Scientist: The binder covers a sheet of strands, some neighbouring loops and the C-terminal tail of a UBC core domain-containing protein from Bursaphelenchus.

The target sequence is MDIPCGTIPNESPSIASSRLLAEANFLKENPIEDCEAFPQFDDIMKWTAVVRGPKGSYYEGGTFFFEMHFSKDYPHIPPLLVFLTRIYHPRINVKGEIDLPMLNQLTWNPCGTVGDVLKGVRALLMEKIEEDDDKQEETIAREWTKRFAC

The starting binder, a 91-residue minibinder, is MSDLERLAELLRELFSPEEKTEEEVREKAEEIISYVRSVAASASKDEKYKLRMIVFYYFPGQVRIYRYWDYNPEQRRILIRRFNELRKILR

In silico complex, binder last:
């Protein structure tokens, strides 16, 4: 199994791929604390991302991987995000699919960037769970973080 | 061979399908850390970026690896700690 050295996949120029190449270079020059995303070396339309559990959150101390899948209609259509790390969150289901309002096609802003999406994911992990009597949901989220993200 | 190819080789060995003990995982991970430290000491920003792309390919993109880690939590903890260390070295 060989890794192409120092190459980005040789995709035909498109609005989506040109935009994503520019965004990759922007993130290279402007890293975000506790969040990173990289195009996969063989597919500019598929990125791997990591977010660290925010300090003060139920996810603190965890390292969470997810993928971002871009279509040829990007940036007019938002990316699809799929969590790879198991996580207990009301907006992330067992398949790793995320309900992040900014990614809804009706509200997605085509000027939004991969960096904005990373920050949105981090912000989602900062949210407190409403109506969490006896802190049952918080306890489960913290336990899953220790079991699967540490 | 090149630094990228050598790193990829080491990562493929770490994530090979053969079963490993916790100590074998710890030792291979340390070998990778030591190698990356030595290369990164004189690496350009662009070279570090390419090395990080290789790291990000092998750690999070392996569905098989995550299923294995569910059965081997201590190995996962070792690997996650070293992944985060690699991110700092290649910053």
């Amino acid at each position: 199994m060989d890794i192409p050295c120092g190459t980005i996949p040789n995709e035909s120029p498109s609005i989506a791929s040109s935009r994503l190449l520019a965004e990759a270079n922007f993130l290279k020059e402007n890293p975000i604390e506790d969040c990173e995303a990289f195009p996969q070396f063989d597919d500019i339309m598929k990125w791997t991302a990591v977010v660290r559990g925010p300090k003060g959150s139920y996810y603190e101390g965890g390292t969470f991987f997810f993928e971002m899948h871009f279509s040829k209609d990007y940036p007019h259509i938002p990316p699809l995000l799929v969590f790879l790390t198991r996580i207990y969150h009301p907006r992330i289901n067992v398949k790793g699919e995320i309900d992040l309002p900014m990614l809804n096609q009706l509200t997605w802003n085509p000027c939004g960037t991969v960096g904005d999406v990373l920050k949105g994911v981090r912000a989602l992990l900062m949210e407190k769970i409403e109506e969490d009597d006896d802190k049952q949901e918080e306890t489960i989220a913290r336990e899953w973080t220790k079991r699967f993200a540490c | 061979m090149s630094d990228l190819e050598r790193l990829a080789e080491l990562l493929r060995e770490l994530f090979s399908p053969e079963e490993k003990t916790e100590e074998e995982v710890r030792e291979k991970a340390e070998e990778i850390i030591s190698y990356v430290r030595s290369v990164a000491a004189s690496a350009s920003k662009d070279e570090k970026y390419k090395l990080r792309m290789i790291v990000f390919y092998y750690f999070p993109g392996q569905v098989r690896i995550y299923r294995y880690w569910d059965y081997n939590p201590e190995q996962r903890r070792i690997l996650i700690r070293r992944f985060n260390e690699l991110r700092k070295i290649l910053r």

How do they fit together?

Colleague: Mainly through the binder's third and fourth helices, which lie across target F38, F41, V50 and F65, with salt bridges around the edges. All the structures and binding outcomes here come from computation, and none is a measurement.

Scientist: Taking that binder as the parent sequence, what does K45L + F83L do?

Colleague: Predicted affinity falls sharply, and no reliable pose emerges. In the parent, binder K45 pairs with target E29, and binder F83, on the fourth helix, rests on target V50, T63 and F65. Leucine removes a charge at one site and a ring at the other, and either could matter.

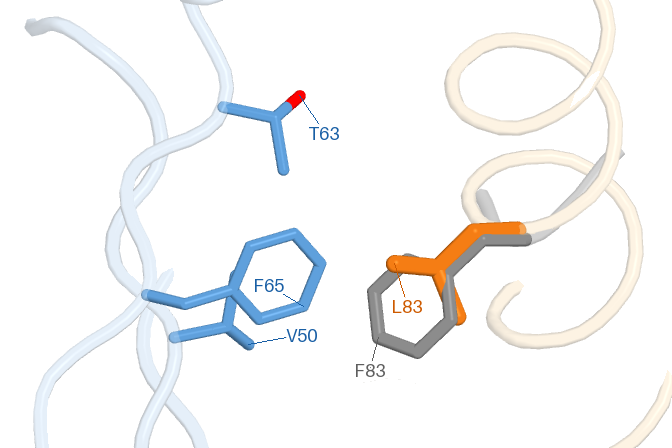
Binder F83L is overlaid on the parent's pose near target V50, T63 and F65, with the old side chain gray, the new one orange and target residues blue. These views use one predicted model apiece and draw its polar contacts as dashes; a bond that most other predictions lack is treated as absent in the text.

Scientist: And R76P + R77F?

Colleague: That design underperforms in silico. Binder R76 hydrogen-bonds to the backbone of target R147 and leans on F148, whereas proline makes no lasting contact and may strain the fourth helix. Binder position 77 trades target C150 for R147.

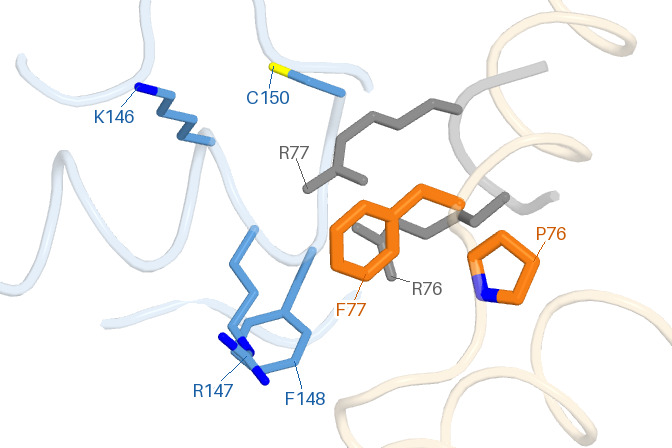
Binder R76P + R77F is shown beside target R147, F148 and C150.

Scientist: What about R12F + Y49N?

Colleague: There is a large fall in predicted affinity. Binder Y49, on the third helix, lies against target K28 and F38, but the shorter asparagine reaches only K28. The pose moves, and binder R52 loses its salt bridge to target E36. Binder position 12 has little contact either way, so I suspect the missing tyrosine.

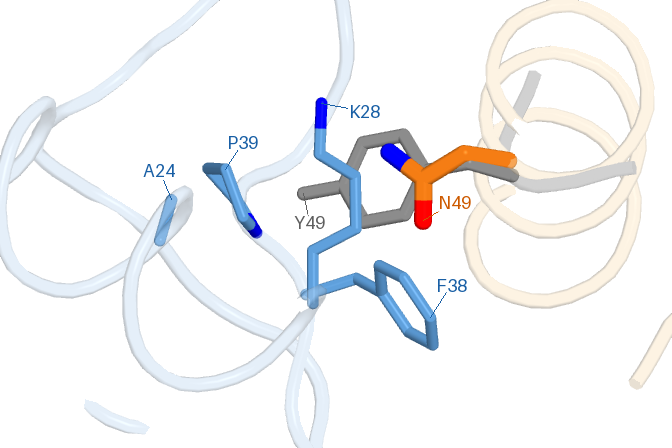
Binder Y49N is shown near target K28 and F38.

Scientist: How does A8E + E30A fare?

Colleague: It underperforms badly in silico, with no dependable pose. Neither residue, on the binder's first and second helices, touches the target consistently in the parent, so the contacts don't explain this.

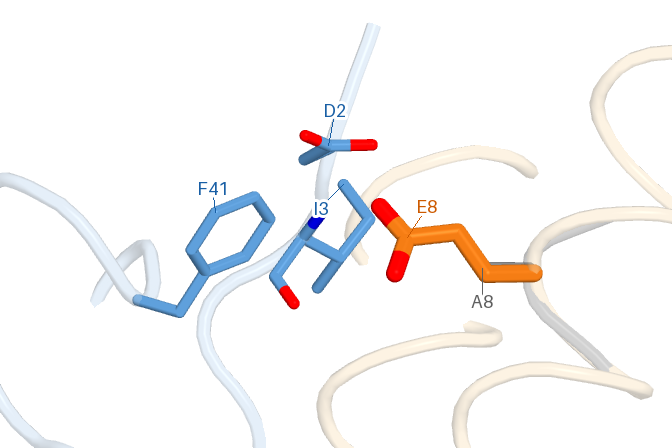
Binder A8E is overlaid on the parent's pose near target D2, I3 and F41.

Scientist: What happens with I80F + R87L?

Colleague: Predicted affinity falls steeply. On the binder's fourth helix, phenylalanine at 80 keeps target T63 and C150 but swaps A149 for F65. Leucine at 87 gives up the arginine's salt bridge to target E36, and binder F83 leaves target V50. Crowding, the lost charge pair or both could be responsible.

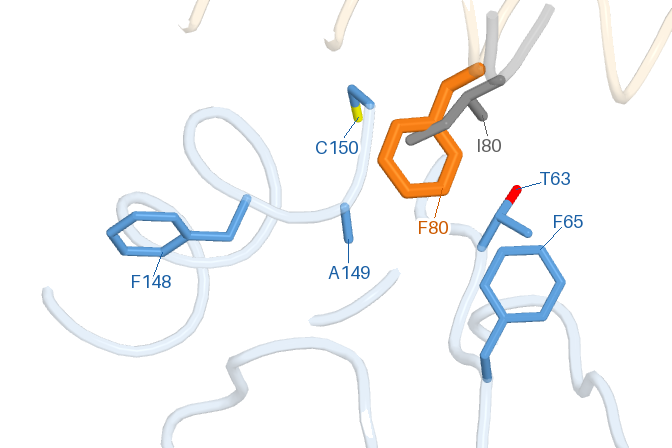
Binder I80F is shown among target T63, F65, A149 and C150.

Scientist: And Y49E by itself?

Colleague: It underperforms by a wide margin in silico. The glutamate still touches target K28 and F38, and new salt bridges even appear elsewhere, so lost contacts don't account for it. My inference is that a carboxylate is a poor substitute for a broad ring against F38.

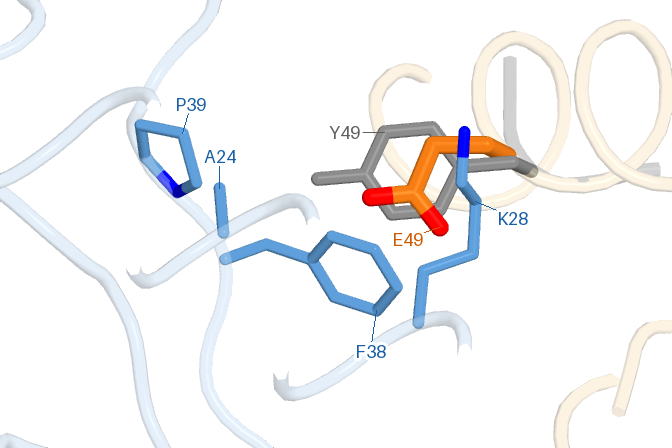
Binder Y49E is shown beside target K28 and F38.

Scientist: What comes of V63M + R77H?

Colleague: Predicted affinity rises, and this becomes the parent sequence. Binder V63, on the third helix, has no stable contact, while the longer methionine reaches target F65. Binder H77 stays against target C150 and adds a hydrogen bond to its backbone. Either could help, although binder F56 leaves target T48 and binder I80 leaves target T63.

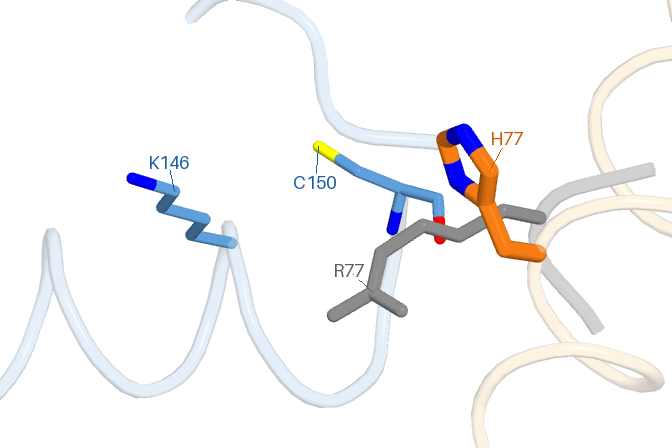
Binder R77H is shown with target K146 and C150.

Scientist: On that parent, how about I80A + F83Y?

Colleague: The fall in predicted affinity is large. Alanine at binder 80 keeps target C150 but loses A149, and tyrosine at binder 83 keeps target T63 and F65 but loses V50. Together they seem to thin the fourth helix's hydrophobic contact.

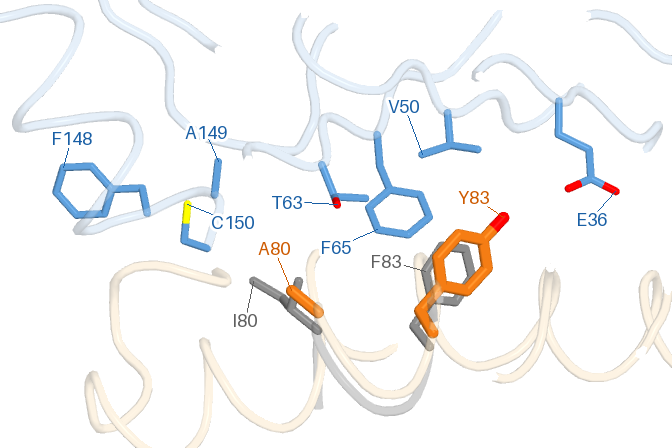
Binder I80A + F83Y is shown near target V50, T63, F65, A149 and C150.

Scientist: What does P60Q do?

Colleague: It outperforms the parent in silico and replaces it. Binder P60 sits within the third helix, against target T48 and F65. Glutamine keeps both, reaches target L84, and hydrogen-bonds to target Q40, T48 and the F66 backbone. The gain could come from those bonds or from relieving the helix of a proline.

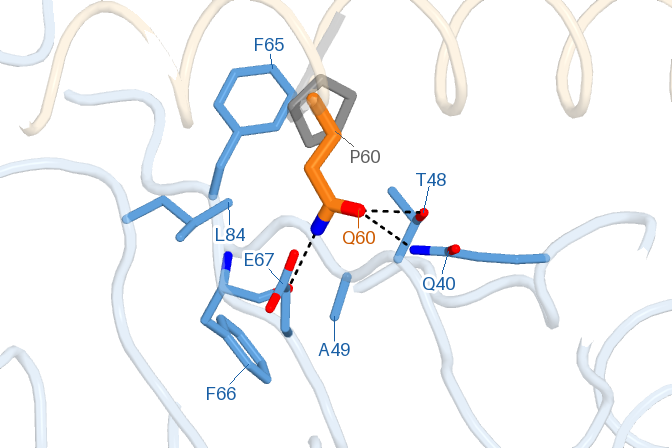
Binder P60Q is shown among target Q40, T48, F65, F66 and L84.

Scientist: And I54P + R64Q?

Colleague: Predicted affinity falls. In the parent, binder I54 touches target F41, and binder R64 pairs with target E67 while resting on L84. Neither replacement holds a contact, and the pose shifts. A proline may distort the third helix, and glutamine cannot form the salt bridge.

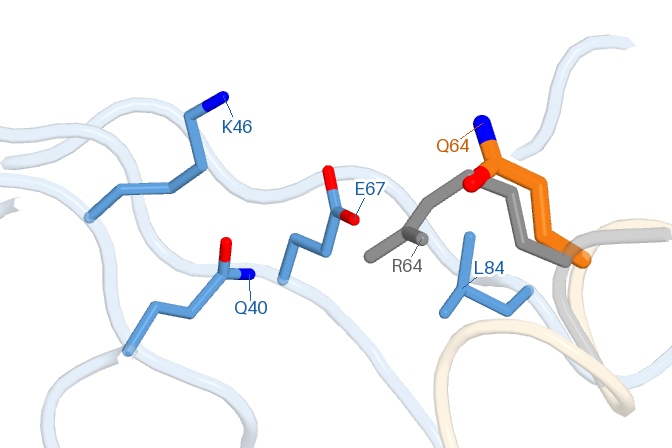
Binder R64Q is shown near target E67 and L84.

Scientist: How does Y49E + M63V compare?

Colleague: In silico, it underperforms heavily. Binder E49 now touches target K28 without F38. The restored valine at binder 63 contacts target F65 and L84, while binder R67 lets go of target L84 and K95. Since Y49E alone costs so much in an earlier parent, it is the likelier cause.

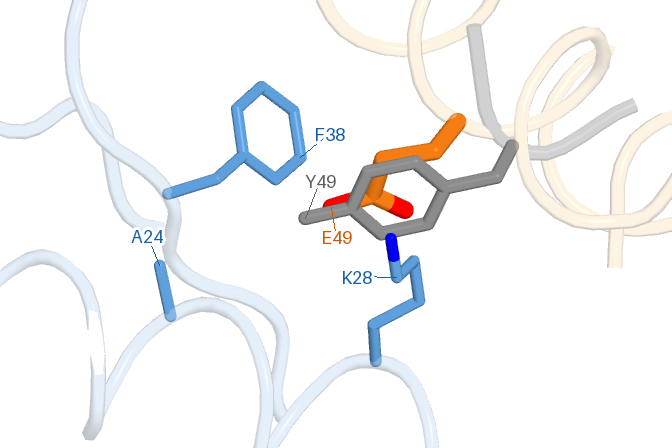
Binder Y49E is shown with target A24, K28 and F38.

Scientist: What about R64K + F83Y?

Colleague: Predicted affinity is essentially unchanged, so the parent stays. Lysine at binder 64 preserves the salt bridge to target E67, and tyrosine at binder 83 keeps target V50, T63 and F65. This hints that I80A is the costlier half of I80A + F83Y, though the parents differ.

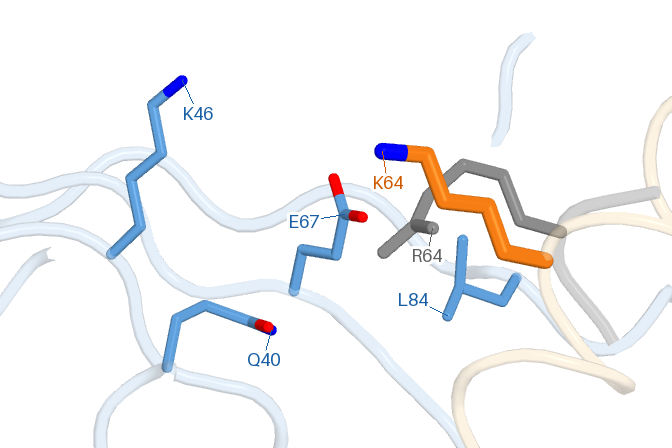
Binder R64K is shown beside target E67 and L84.

Scientist: And D46N?

Colleague: It performs about level in silico and isn't carried forward. At the start of the binder's third helix, the salt bridge to target K28 becomes a hydrogen bond. A neutral polar partner appears to be enough there.

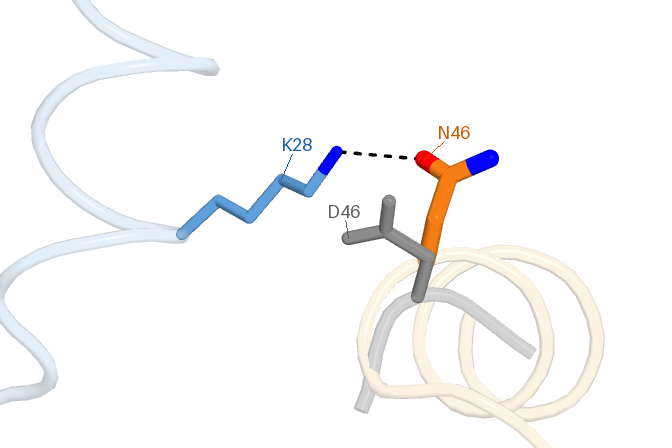
Binder D46N is shown with target K28.

Scientist: What is the result of Y49L + F59Q?

Colleague: Predicted affinity falls a long way, and the pose is uncertain. The design removes two rings from the binder's third helix: Y49, against target K28 and F38, and F59, against target F65. I can't separate their effects.

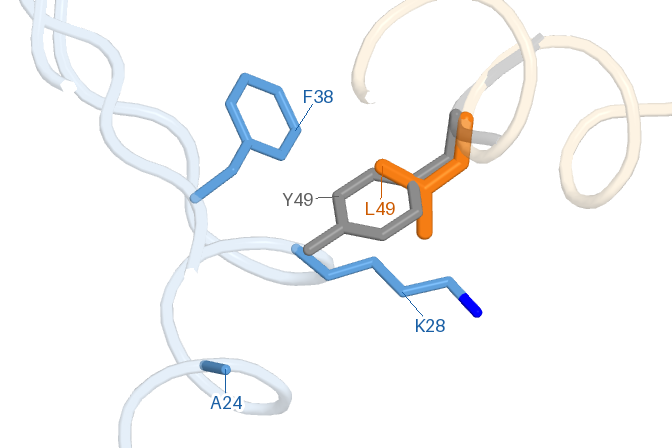
Binder Y49L is overlaid on the parent's pose near target K28 and F38.

Scientist: How about F83E + R87A?

Colleague: This one underperforms severely in silico, without a trustworthy pose. It puts a charge where binder F83 meets target V50, T63 and F65, and removes the arginine that pairs with target E36. Both are plausible costs.

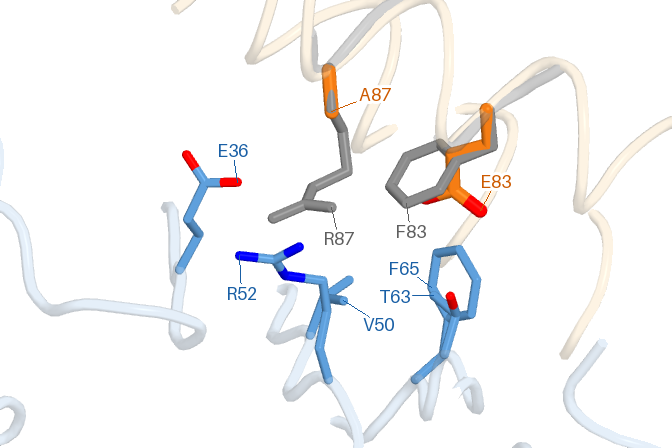
Binder F83E + R87A is overlaid on the parent's pose near target E36, V50, R52, T63 and F65.

Scientist: And Y49H + N84Y?

Colleague: Predicted affinity falls greatly, and no placement is convincing. Histidine offers target F38 a smaller, more polar ring than binder Y49 does. Tyrosine also brings bulk where binder N84 hydrogen-bonds to target T63, so either change may be at fault.

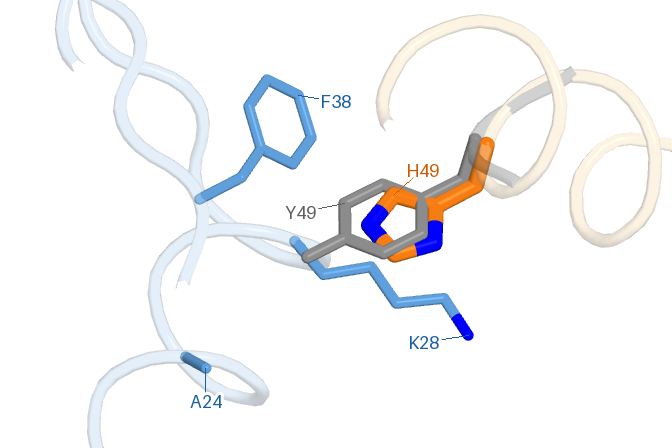
Binder Y49H is overlaid on the parent's pose near target K28 and F38.

Scientist: What does F56L + Q60A give?

Colleague: A rise in predicted affinity, making it the new parent sequence. Leucine at binder 56 keeps target F38, T48 and V50, drops E36, and adds A49 and F65. Alanine at binder 60 touches only target T48, giving up the glutamine's hydrogen bonds. Those bonds therefore look dispensable here, and the gain from P60Q may owe more to removing proline. Neither change is isolated, though.

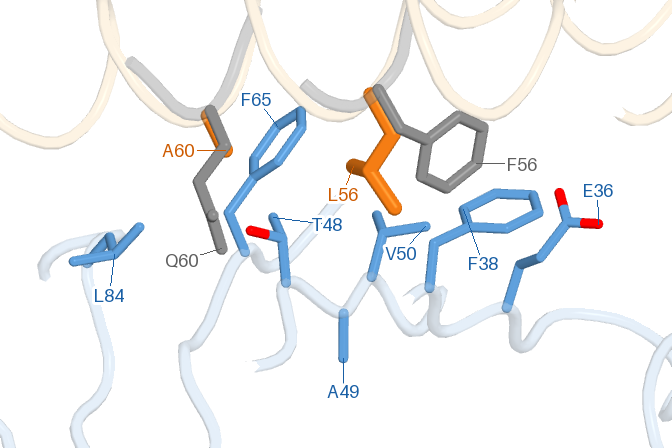
Binder F56L + Q60A is shown among target F38, T48, A49, V50 and F65.

Scientist: And L56H?

Colleague: Predicted affinity holds roughly steady, and leucine stays. Binder H56 keeps target F38 and V50 and loses T48, A49 and F65, but it hydrogen-bonds to target E36. The polar contact may offset the lost packing.

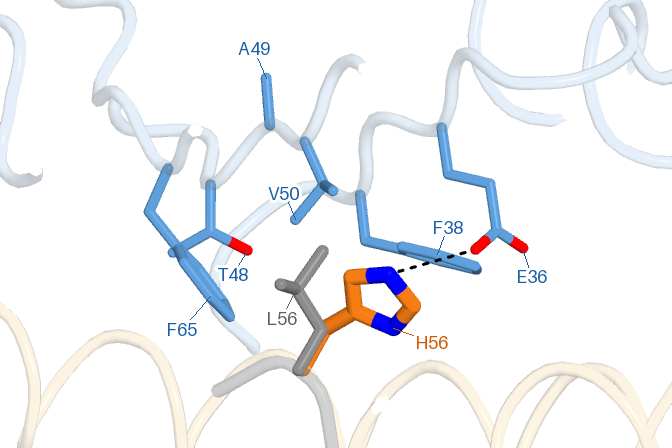
Binder L56H is shown near target E36, F38, V50 and F65.

Scientist: Which design is best overall?

Colleague: The one carrying F56L + P60A + V63M + R77H relative to the start. It far outperforms the starting binder in silico, and its interface is predicted with confidence.

Its sequence is MSDLERLAELLRELFSPEEKTEEEVREKAEEIISYVRSVAASASKDEKYKLRMIVLYYFAGQMRIYRYWDYNPEQRHILIRRFNELRKILR

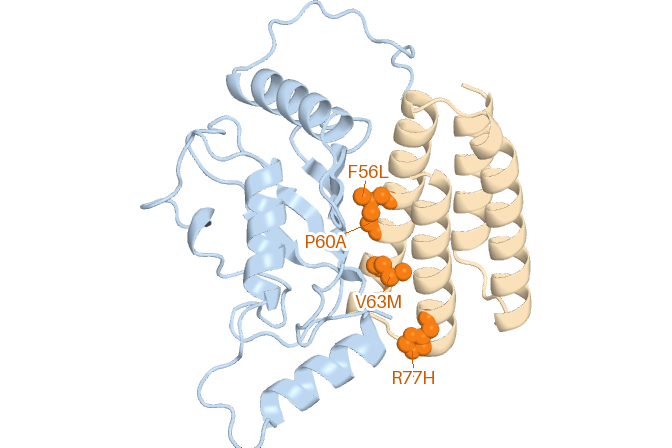
The whole final complex is shown with the target pale blue, the binder pale orange and the changed side chains as orange spheres.

Scientist: So what does this target want from a binder?

Colleague: The predictions favor two unbroken helices laying hydrophobic side chains across the sheet. On the third helix, keep tyrosine at binder 49 against target K28 and F38, since every design replacing it has far lower predicted affinity. Binder M53, I54 and Y57 cover target F41, while binder F59 and M63 meet target F65. Binder 56 accepts leucine or histidine, and alanine suffices at 60.

On the fourth helix, the predictions favor isoleucine at binder 80 against target A149 and C150, and phenylalanine or tyrosine at binder 83 over target V50, T63 and F65. Binder R76 and H77 hydrogen-bond to the backbone of the target's tail, and binder N84 to target T63.

Around the rim, they favor positive charges at binder 52 and 87 for target E36, arginine or lysine at binder 64 for target E67, and aspartate or asparagine at binder 46 for target K28. Avoid prolines in the contacting helices, acidic residues in place of the rings at binder 49 and 83, and removing those positive charges, bearing in mind that much of this evidence comes from paired changes.